Side-chain changes in a nanobody designed against D-ribose pyranase

The target was D-ribose pyranase from Yersinia pseudotuberculosis serotype IB: MKKGVLLNADISAVISRLGHTDQIVIGDAGLPIPATTTRIDLALTRGVPGFLQVVDVVTQEMQVENAYLAEEIVKNNPQLHEALLVLLTQLEQRQENQIALRYISHEAFKEQTKQSRAVIRSGECSPFANIILGSGVTF

The starting nanobody, numbered sequentially along its chain, was: QLQLVESGGGLVQAGGSMRLSCAASGSVAWAYFGWHRQAPGKQRELVAAIVFSATSYDDSVKGRFTISRDNTKNTVYLQMNSLKVEDTAVYYCARTDFSYGYKKYWGQGTQVTVSS

In silico complex, binder last:
């Protein structure tokens, strides 16, 4: 079996194929998933798996250089937003880089999602709990 | 109902160390915890946070304070070193559950007084 914390085969396959600047999305249970992108549906029931848990596990295997959030998260999901920033700060320390974090409208977020290599659907039922992760390089 | 009980506060000389504990009535895994402090006449401010294995700190305490978690004891800690008089405050533990509306829970607070 795999030795790392990420056991999901479909996610592992996507991460293994990422090139510089390719994007993936981790989303809540309600995020529209475009027909043009690969759907990786982890949702079992409400809150399972949680959005933050999926972000934490995925980012242990993926080198990240940019992240995009919907600006609406700040006012509409402040507690999840605060916890997510803690995860990103630790990720920067582990990667020894700076992640360019950008806030865009939820409509622009949904449009950008069309260009991602995959959308990973969590069981998260809180609003605007979505992130676009842009792939970096380790060299 | 979830309860948080802080302990370990008290009087300490500047330059000293102190460890605060936040005992939770349930599992501390899979939750977001923060230590906040409130000095007299000031707003409550977040000083340290932990979610899973990730931590972050306010700039005023970086390198001096360490947040940690013991899942077997259902306890979150704040280790405070090189204490300064401006660290004097009531310290509160806060927990955010990510189920059903992201409800935030507060402890009653513990006083930390740093004397010169």

All structures and outcomes described here were computed predictions, and none was tested in the laboratory.

1. Introducing T96→V/Y100→E into the binder's CDR3 gave an improvement in predicted binding. T96 had hydrogen-bonded to Q79 on a target helix, and valine, which has no hydroxyl, kept only the packing. Y100 had rested against target R46, whereas the glutamate found no steady partner. These contacts did not explain the gain. The candidate became the template, the best design so far, on which further changes were made.

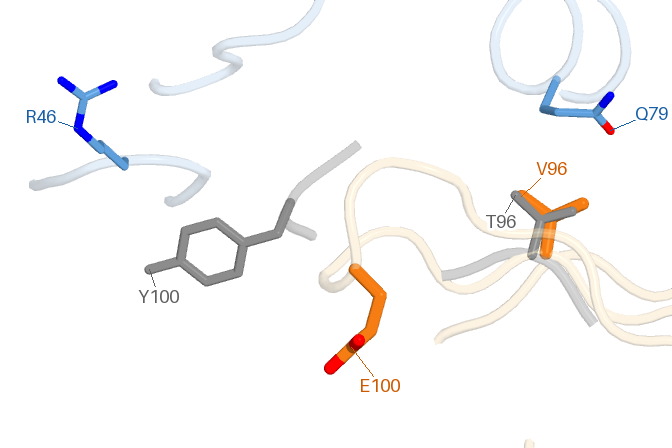
T96→V/Y100→E beside target R46 and Q79, with old side chains in gray, new ones in orange and target residues in blue. Throughout, dashed lines are the polar contacts of just the one model drawn; only those that persist from model to model count as bonds in the text.

2. For W30→Y/Y32→F/S56→R, modelled binding improved slightly relative to the template. In CDR1, the smaller ring at position 30 only grazed target Q53, where tryptophan had packed. F32 gave up the hydrogen bond to target E82 but lay against E82, A83 and now V86, a partly nonpolar patch that plausibly suited a plain ring. In CDR2, R56 touched target V86 and T89 as serine had. No change could be credited alone, and all three were carried forward.

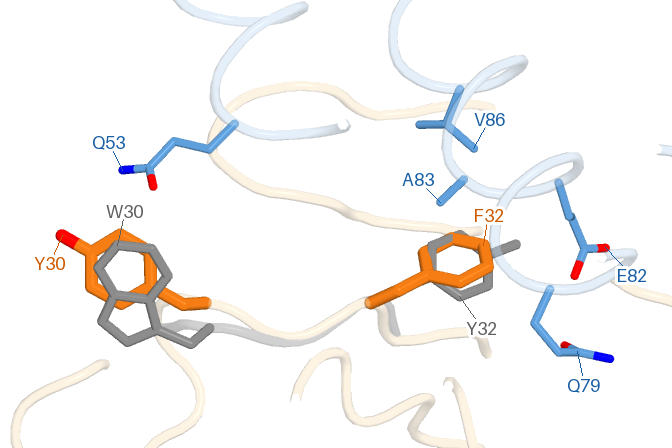
W30→Y/Y32→F with target Q53, Q79, E82, A83 and V86.

3. F52→A/T55→I/V96→T/K104→L was predicted to be highly unfavorable for binding. In the template, F52 of CDR2 had packed against target L52, Q53, D56 and L87, bridging two helical stretches, and T55 had made a backbone hydrogen bond to target Q90. The candidate could not be placed reliably on the target, so its contacts were unknown. Loss of the bridging ring was a likely cause, although the other changes may have contributed. The template was kept.

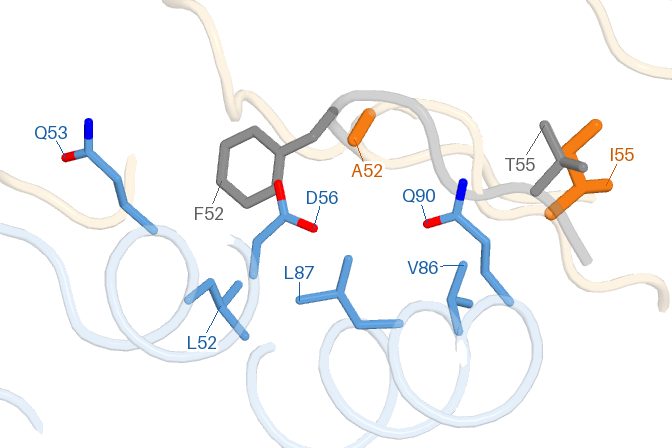
F52→A/T55→I with target L52, Q53, D56, V86, L87 and Q90.

4. Put simply, F32→V/F52→Q was expected to make the binder hold the target far less tightly. The two rings had covered target E82, A83 and V86 and the patch around target L52 and L87. Without them, no dependable binding arrangement emerged. Valine probably reached too little of this surface, and glutamine was a polar partner for leucines. Neither change was retained.

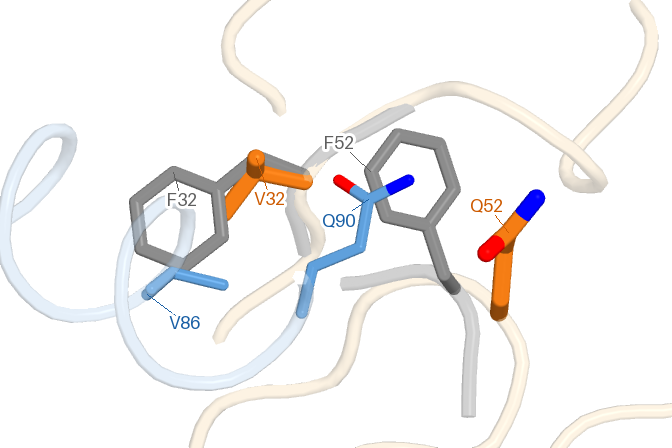
F32→V/F52→Q near target V86 and Q90, with the old binder laid onto the new pose.

5. Introducing F32→Y/F52→G/Y102→F brought a steep decline in predicted binding. Glycine removed the side chain at position 52, and F102 in CDR3 lacked the hydroxyl with which tyrosine could bond to target E124. Again the binder's position was uncertain. Since Y32 had been compatible with a defined interface earlier, suspicion fell mainly on the loss of F52, shared with the two preceding candidates. The template stood.

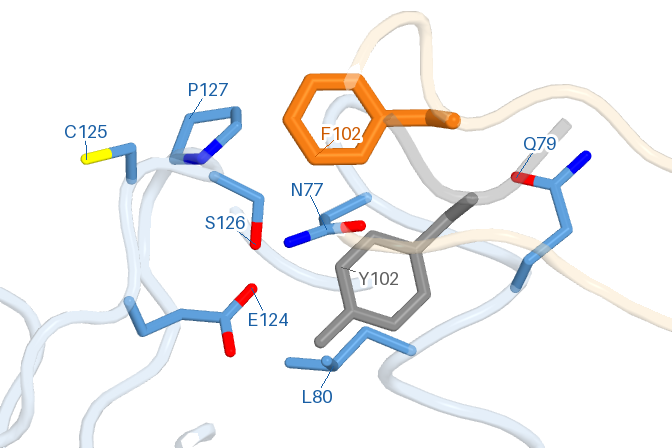
Y102→F with target N77, Q79, L80 and the loop from E124 to P127.

6. With S99→G/K104→E in CDR3, computed binding deteriorated relative to the template. S99 had lacked a steady partner, whereas G99 made backbone hydrogen bonds to target E124 and C125. E104 bonded to target Q79, which lysine had only brushed. Elsewhere, binder S53 replaced T55 in bonding to target Q90, while binder F32 lost target V86 and binder Y102 lost target L80. The lost packing may have outweighed the new bonds, and the pair was set aside.

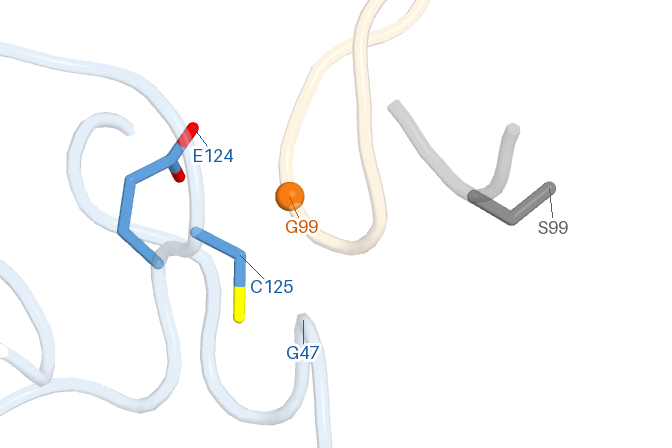
S99→G near target G47, E124 and C125, with the old binder laid onto the new pose.

7. S99→G alone was about neutral for predicted binding. This time glycine, like serine, made no lasting contact, although binder F98 gained packing on target A83 and binder Y102 a hydrogen bond to target S126. The previous decline therefore seemed to require K104→E, alone or in combination, on this template. The change was not adopted.

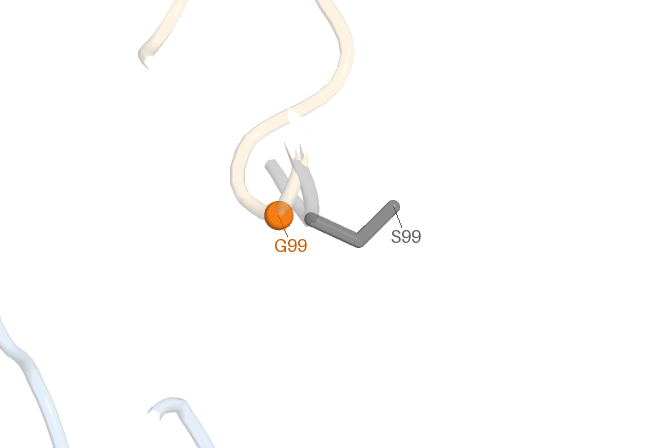
S99→G, with no target residue close enough to be drawn.

8. In short, S99→G/Y102→V left the modelled binder holding on about as before. Y102 had spanned target Q79, L80, E124 and S126, with a hydrogen bond to E124, while valine reached only Q79. G99, however, bonded through its backbone to target E124 and C125. Main-chain bonds to this target loop may have compensated for the missing ring. The template was unchanged.

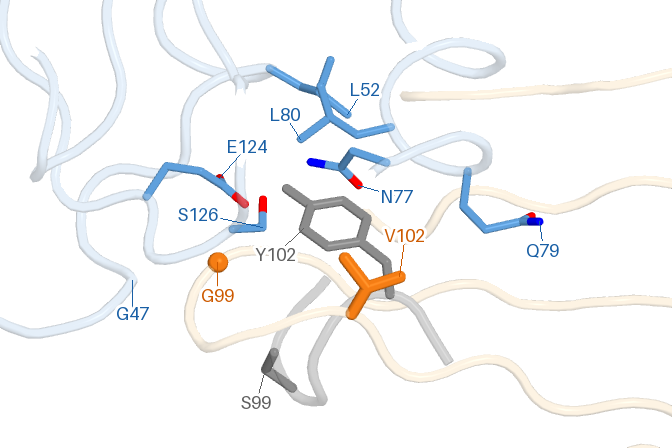
S99→G/Y102→V with target residues including G47, Q79, L80, E124 and S126.

9. Introducing A49→Y into CDR2 produced a large drop in predicted binding. Alanine had scarcely reached target V86, and tyrosine packed on both E82 and V86. But binder F32 lost those same residues and met target L52 instead, and binder A54 also lost V86. The bulky ring apparently displaced neighbors that already covered this helix, so alanine was kept.

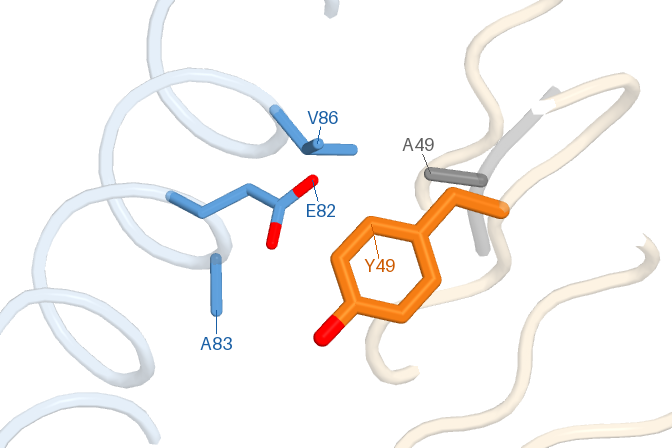
A49→Y with target E82, A83 and V86.

10. For the reversion V96→T, computed binding stayed essentially level with the template. Both side chains packed on target Q79, and threonine restored the hydrogen bond to it. Such a bond may only repay the cost of taking polar groups out of water. The result hinted that Y100→E had mattered more in the first candidate, though that change was never tried alone. V96 remained.

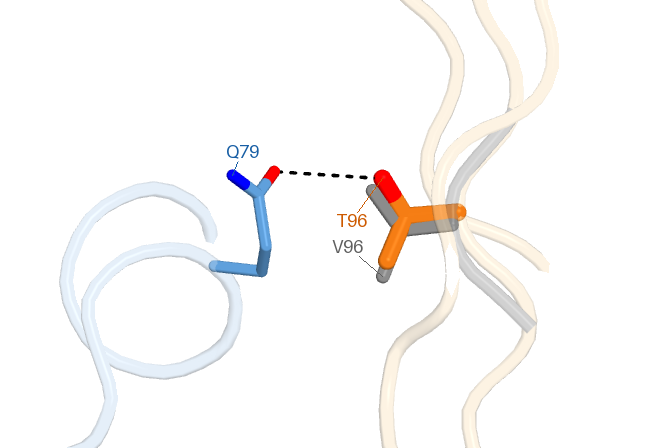
V96→T beside target Q79.

11. V28→I/V51→I/Y102→V/K104→E was slightly favorable for predicted binding. Position 28 in CDR1 had no steady contact before or after, and I51 in CDR2 packed on target V86 and L87 as valine had. V102 kept only target Q79, to which E104 now hydrogen-bonded. Binder Y30 settled against target Q53, and binder F98 against target Q79 and L80, perhaps using room left by Y102. The gain could not be assigned to one change, and all four entered the template.

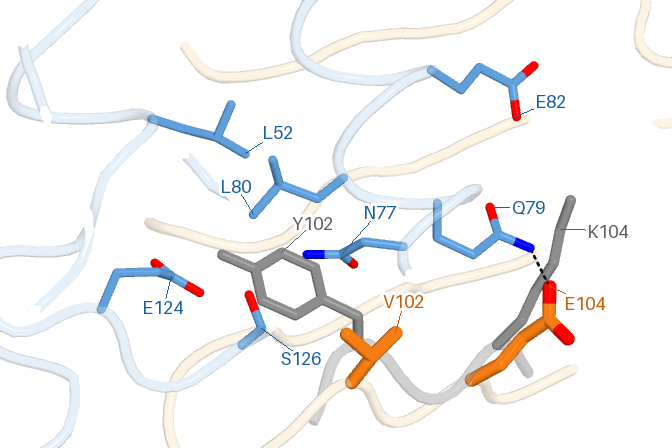
Y102→V/K104→E with target residues including Q79, L80, E82, E124 and S126.

12. Put simply, F32→L was expected to leave the binder's grip much as it was. Leucine kept target E82 and A83 but missed V86. Binder Y30 gained packing on target G50 and a hydrogen bond to the backbone of target F51, while binder E104 lost its bond to target Q79. A sizable nonpolar side chain thus seemed sufficient at position 32, but the template retained phenylalanine.

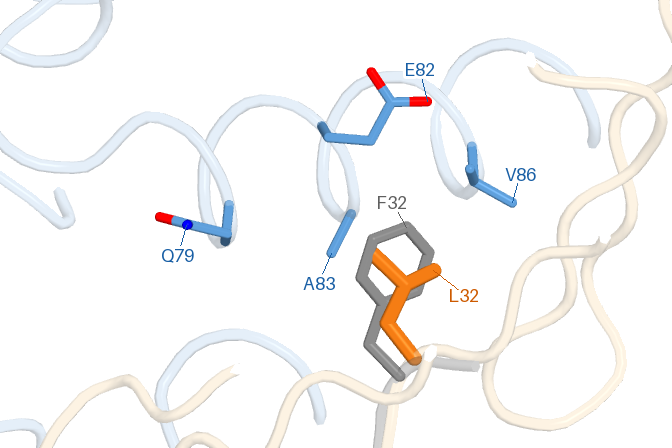
F32→L with target Q79, E82, A83 and V86.

13. Introducing F32→Y/S53→G/V96→T/V102→R led to a sharp fall in modelled binding. Y32 added a hydrogen bond to target E82, while positions 53 and 96 kept their contacts. R102 left target Q79 for N77, S126 and P127, bonding to N77, and binder E100 formed a salt bridge with target R46. Meanwhile, binder Y30 and R56 lost their packing on target Q53 and T89, respectively, and binder E104 its bond to Q79. The long, charged arginine or a more flexible CDR2 may have been responsible, but the contacts did not settle which. The candidate was dropped.

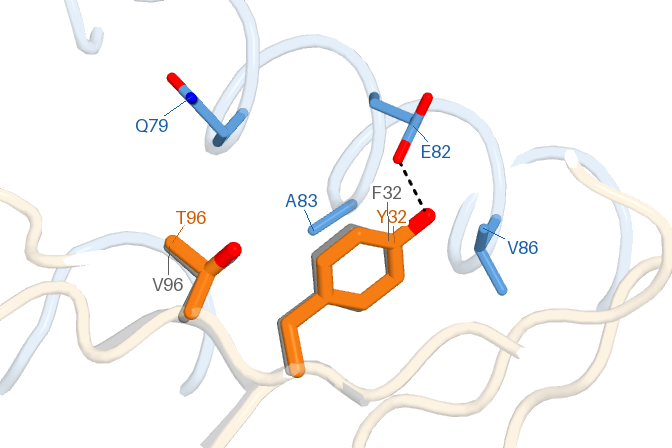
F32→Y/V96→T with target Q79, E82, A83 and V86.

14. With F32→H/F52→Y, predicted binding deteriorated greatly relative to the template. Both changes put polar groups on rings that had met nonpolar side chains, target A83 and V86 for F32 and target L52 and L87 for F52. No trustworthy complex was obtained. Even an added hydroxyl may have been too much at position 52, although histidine could have shared the blame. Both phenylalanines stayed.

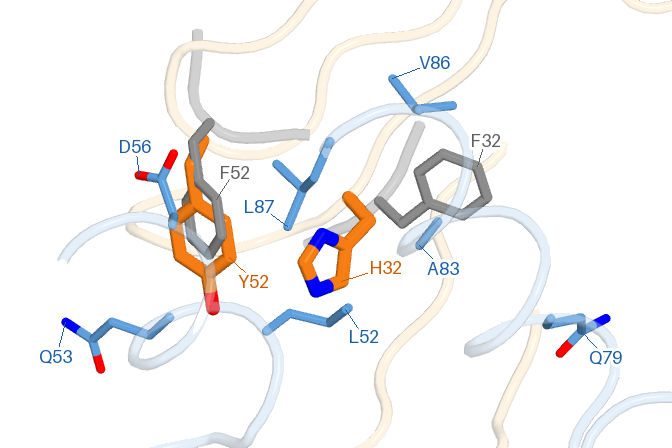
F32→H/F52→Y with target residues including L52, Q53, D56, A83, V86 and L87.

15. A29→E/Y30→D/F32→Y/S99→P was unfavorable for computed binding. Position 29 remained without a steady partner, and D30 barely reached target Q53, on which tyrosine had packed. Y32 bonded to target E82 but lost V86, and binder E104 lost its bond to target Q79. P99 gained packing on target G47 and G50 and a backbone bond with C125. Thinner CDR1 packing may have outweighed those gains, and the template was kept.

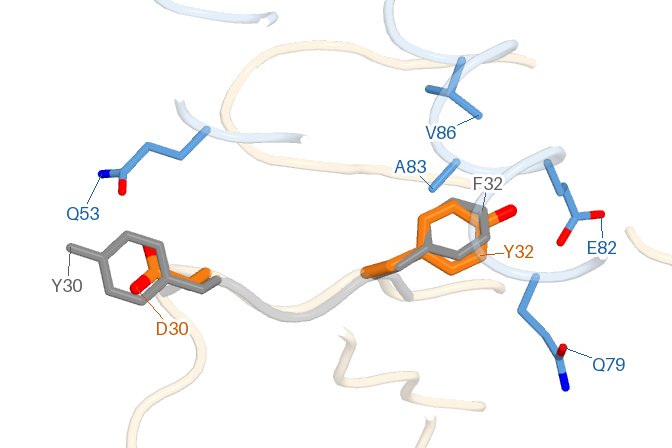
Y30→D/F32→Y with target Q53, Q79, E82, A83 and V86.

16. In plain terms, S99→G was predicted to make the binder hold slightly more tightly. Serine had only skimmed target R46 and G47, whereas glycine made backbone hydrogen bonds to target E124 and C125. Binder G101 also paired with the C125 backbone, and binder E100 packed on target R46. The same change had been neutral in candidate 7, so glycine's flexibility probably helped only in the setting created by candidate 11, which included the smaller V102. It was carried forward.

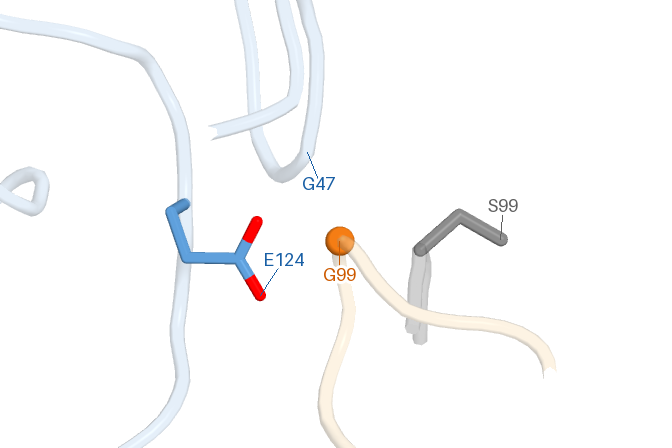
S99→G with target G47 and E124.

Candidate 16 was the best design overall, with predicted binding far better than that of the starting nanobody. Its sequence was: QLQLVESGGGLVQAGGSMRLSCAASGSIAYAFFGWHRQAPGKQRELVAAIIFSATRYDDSVKGRFTISRDNTKNTVYLQMNSLKVEDTAVYYCARVDFGEGVKEYWGQGTQVTVSS

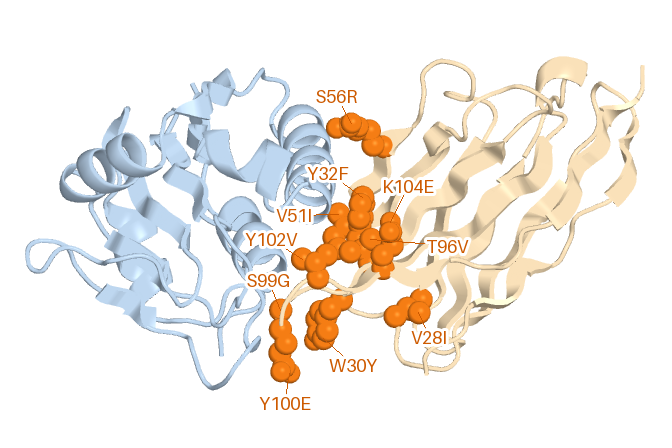
The whole final complex, with the target in pale blue, the binder in pale orange and the side chains that differ from the start as orange spheres.

Taken together, the predictions favored nonpolar coverage of the target's helices. Binder F52, spanning target L52 and L87, appeared central, since every candidate that replaced it fared far worse, although none changed it alone. Phenylalanine or leucine suited binder position 32, against target E82 and A83, and a ring at position 30 covered target Q53. Binder I51 and A54 covered target V86 and L87, while binder F98 lay across target L52, Q79, L80 and A83. Around target Q79, the binder could use valine or threonine at position 96, and the best design combined V102 and E104 with glycines at 99 and 101, whose backbones bonded to the target loop at E124 and C125. The predictions argued against bulk at binder position 49 and small or polar replacements for F52 and, less certainly, against aspartate at 30, glycine at 53 and arginine at 102. They gave little reason to add hydrogen bonds at the expense of packing on target Q53 and V86.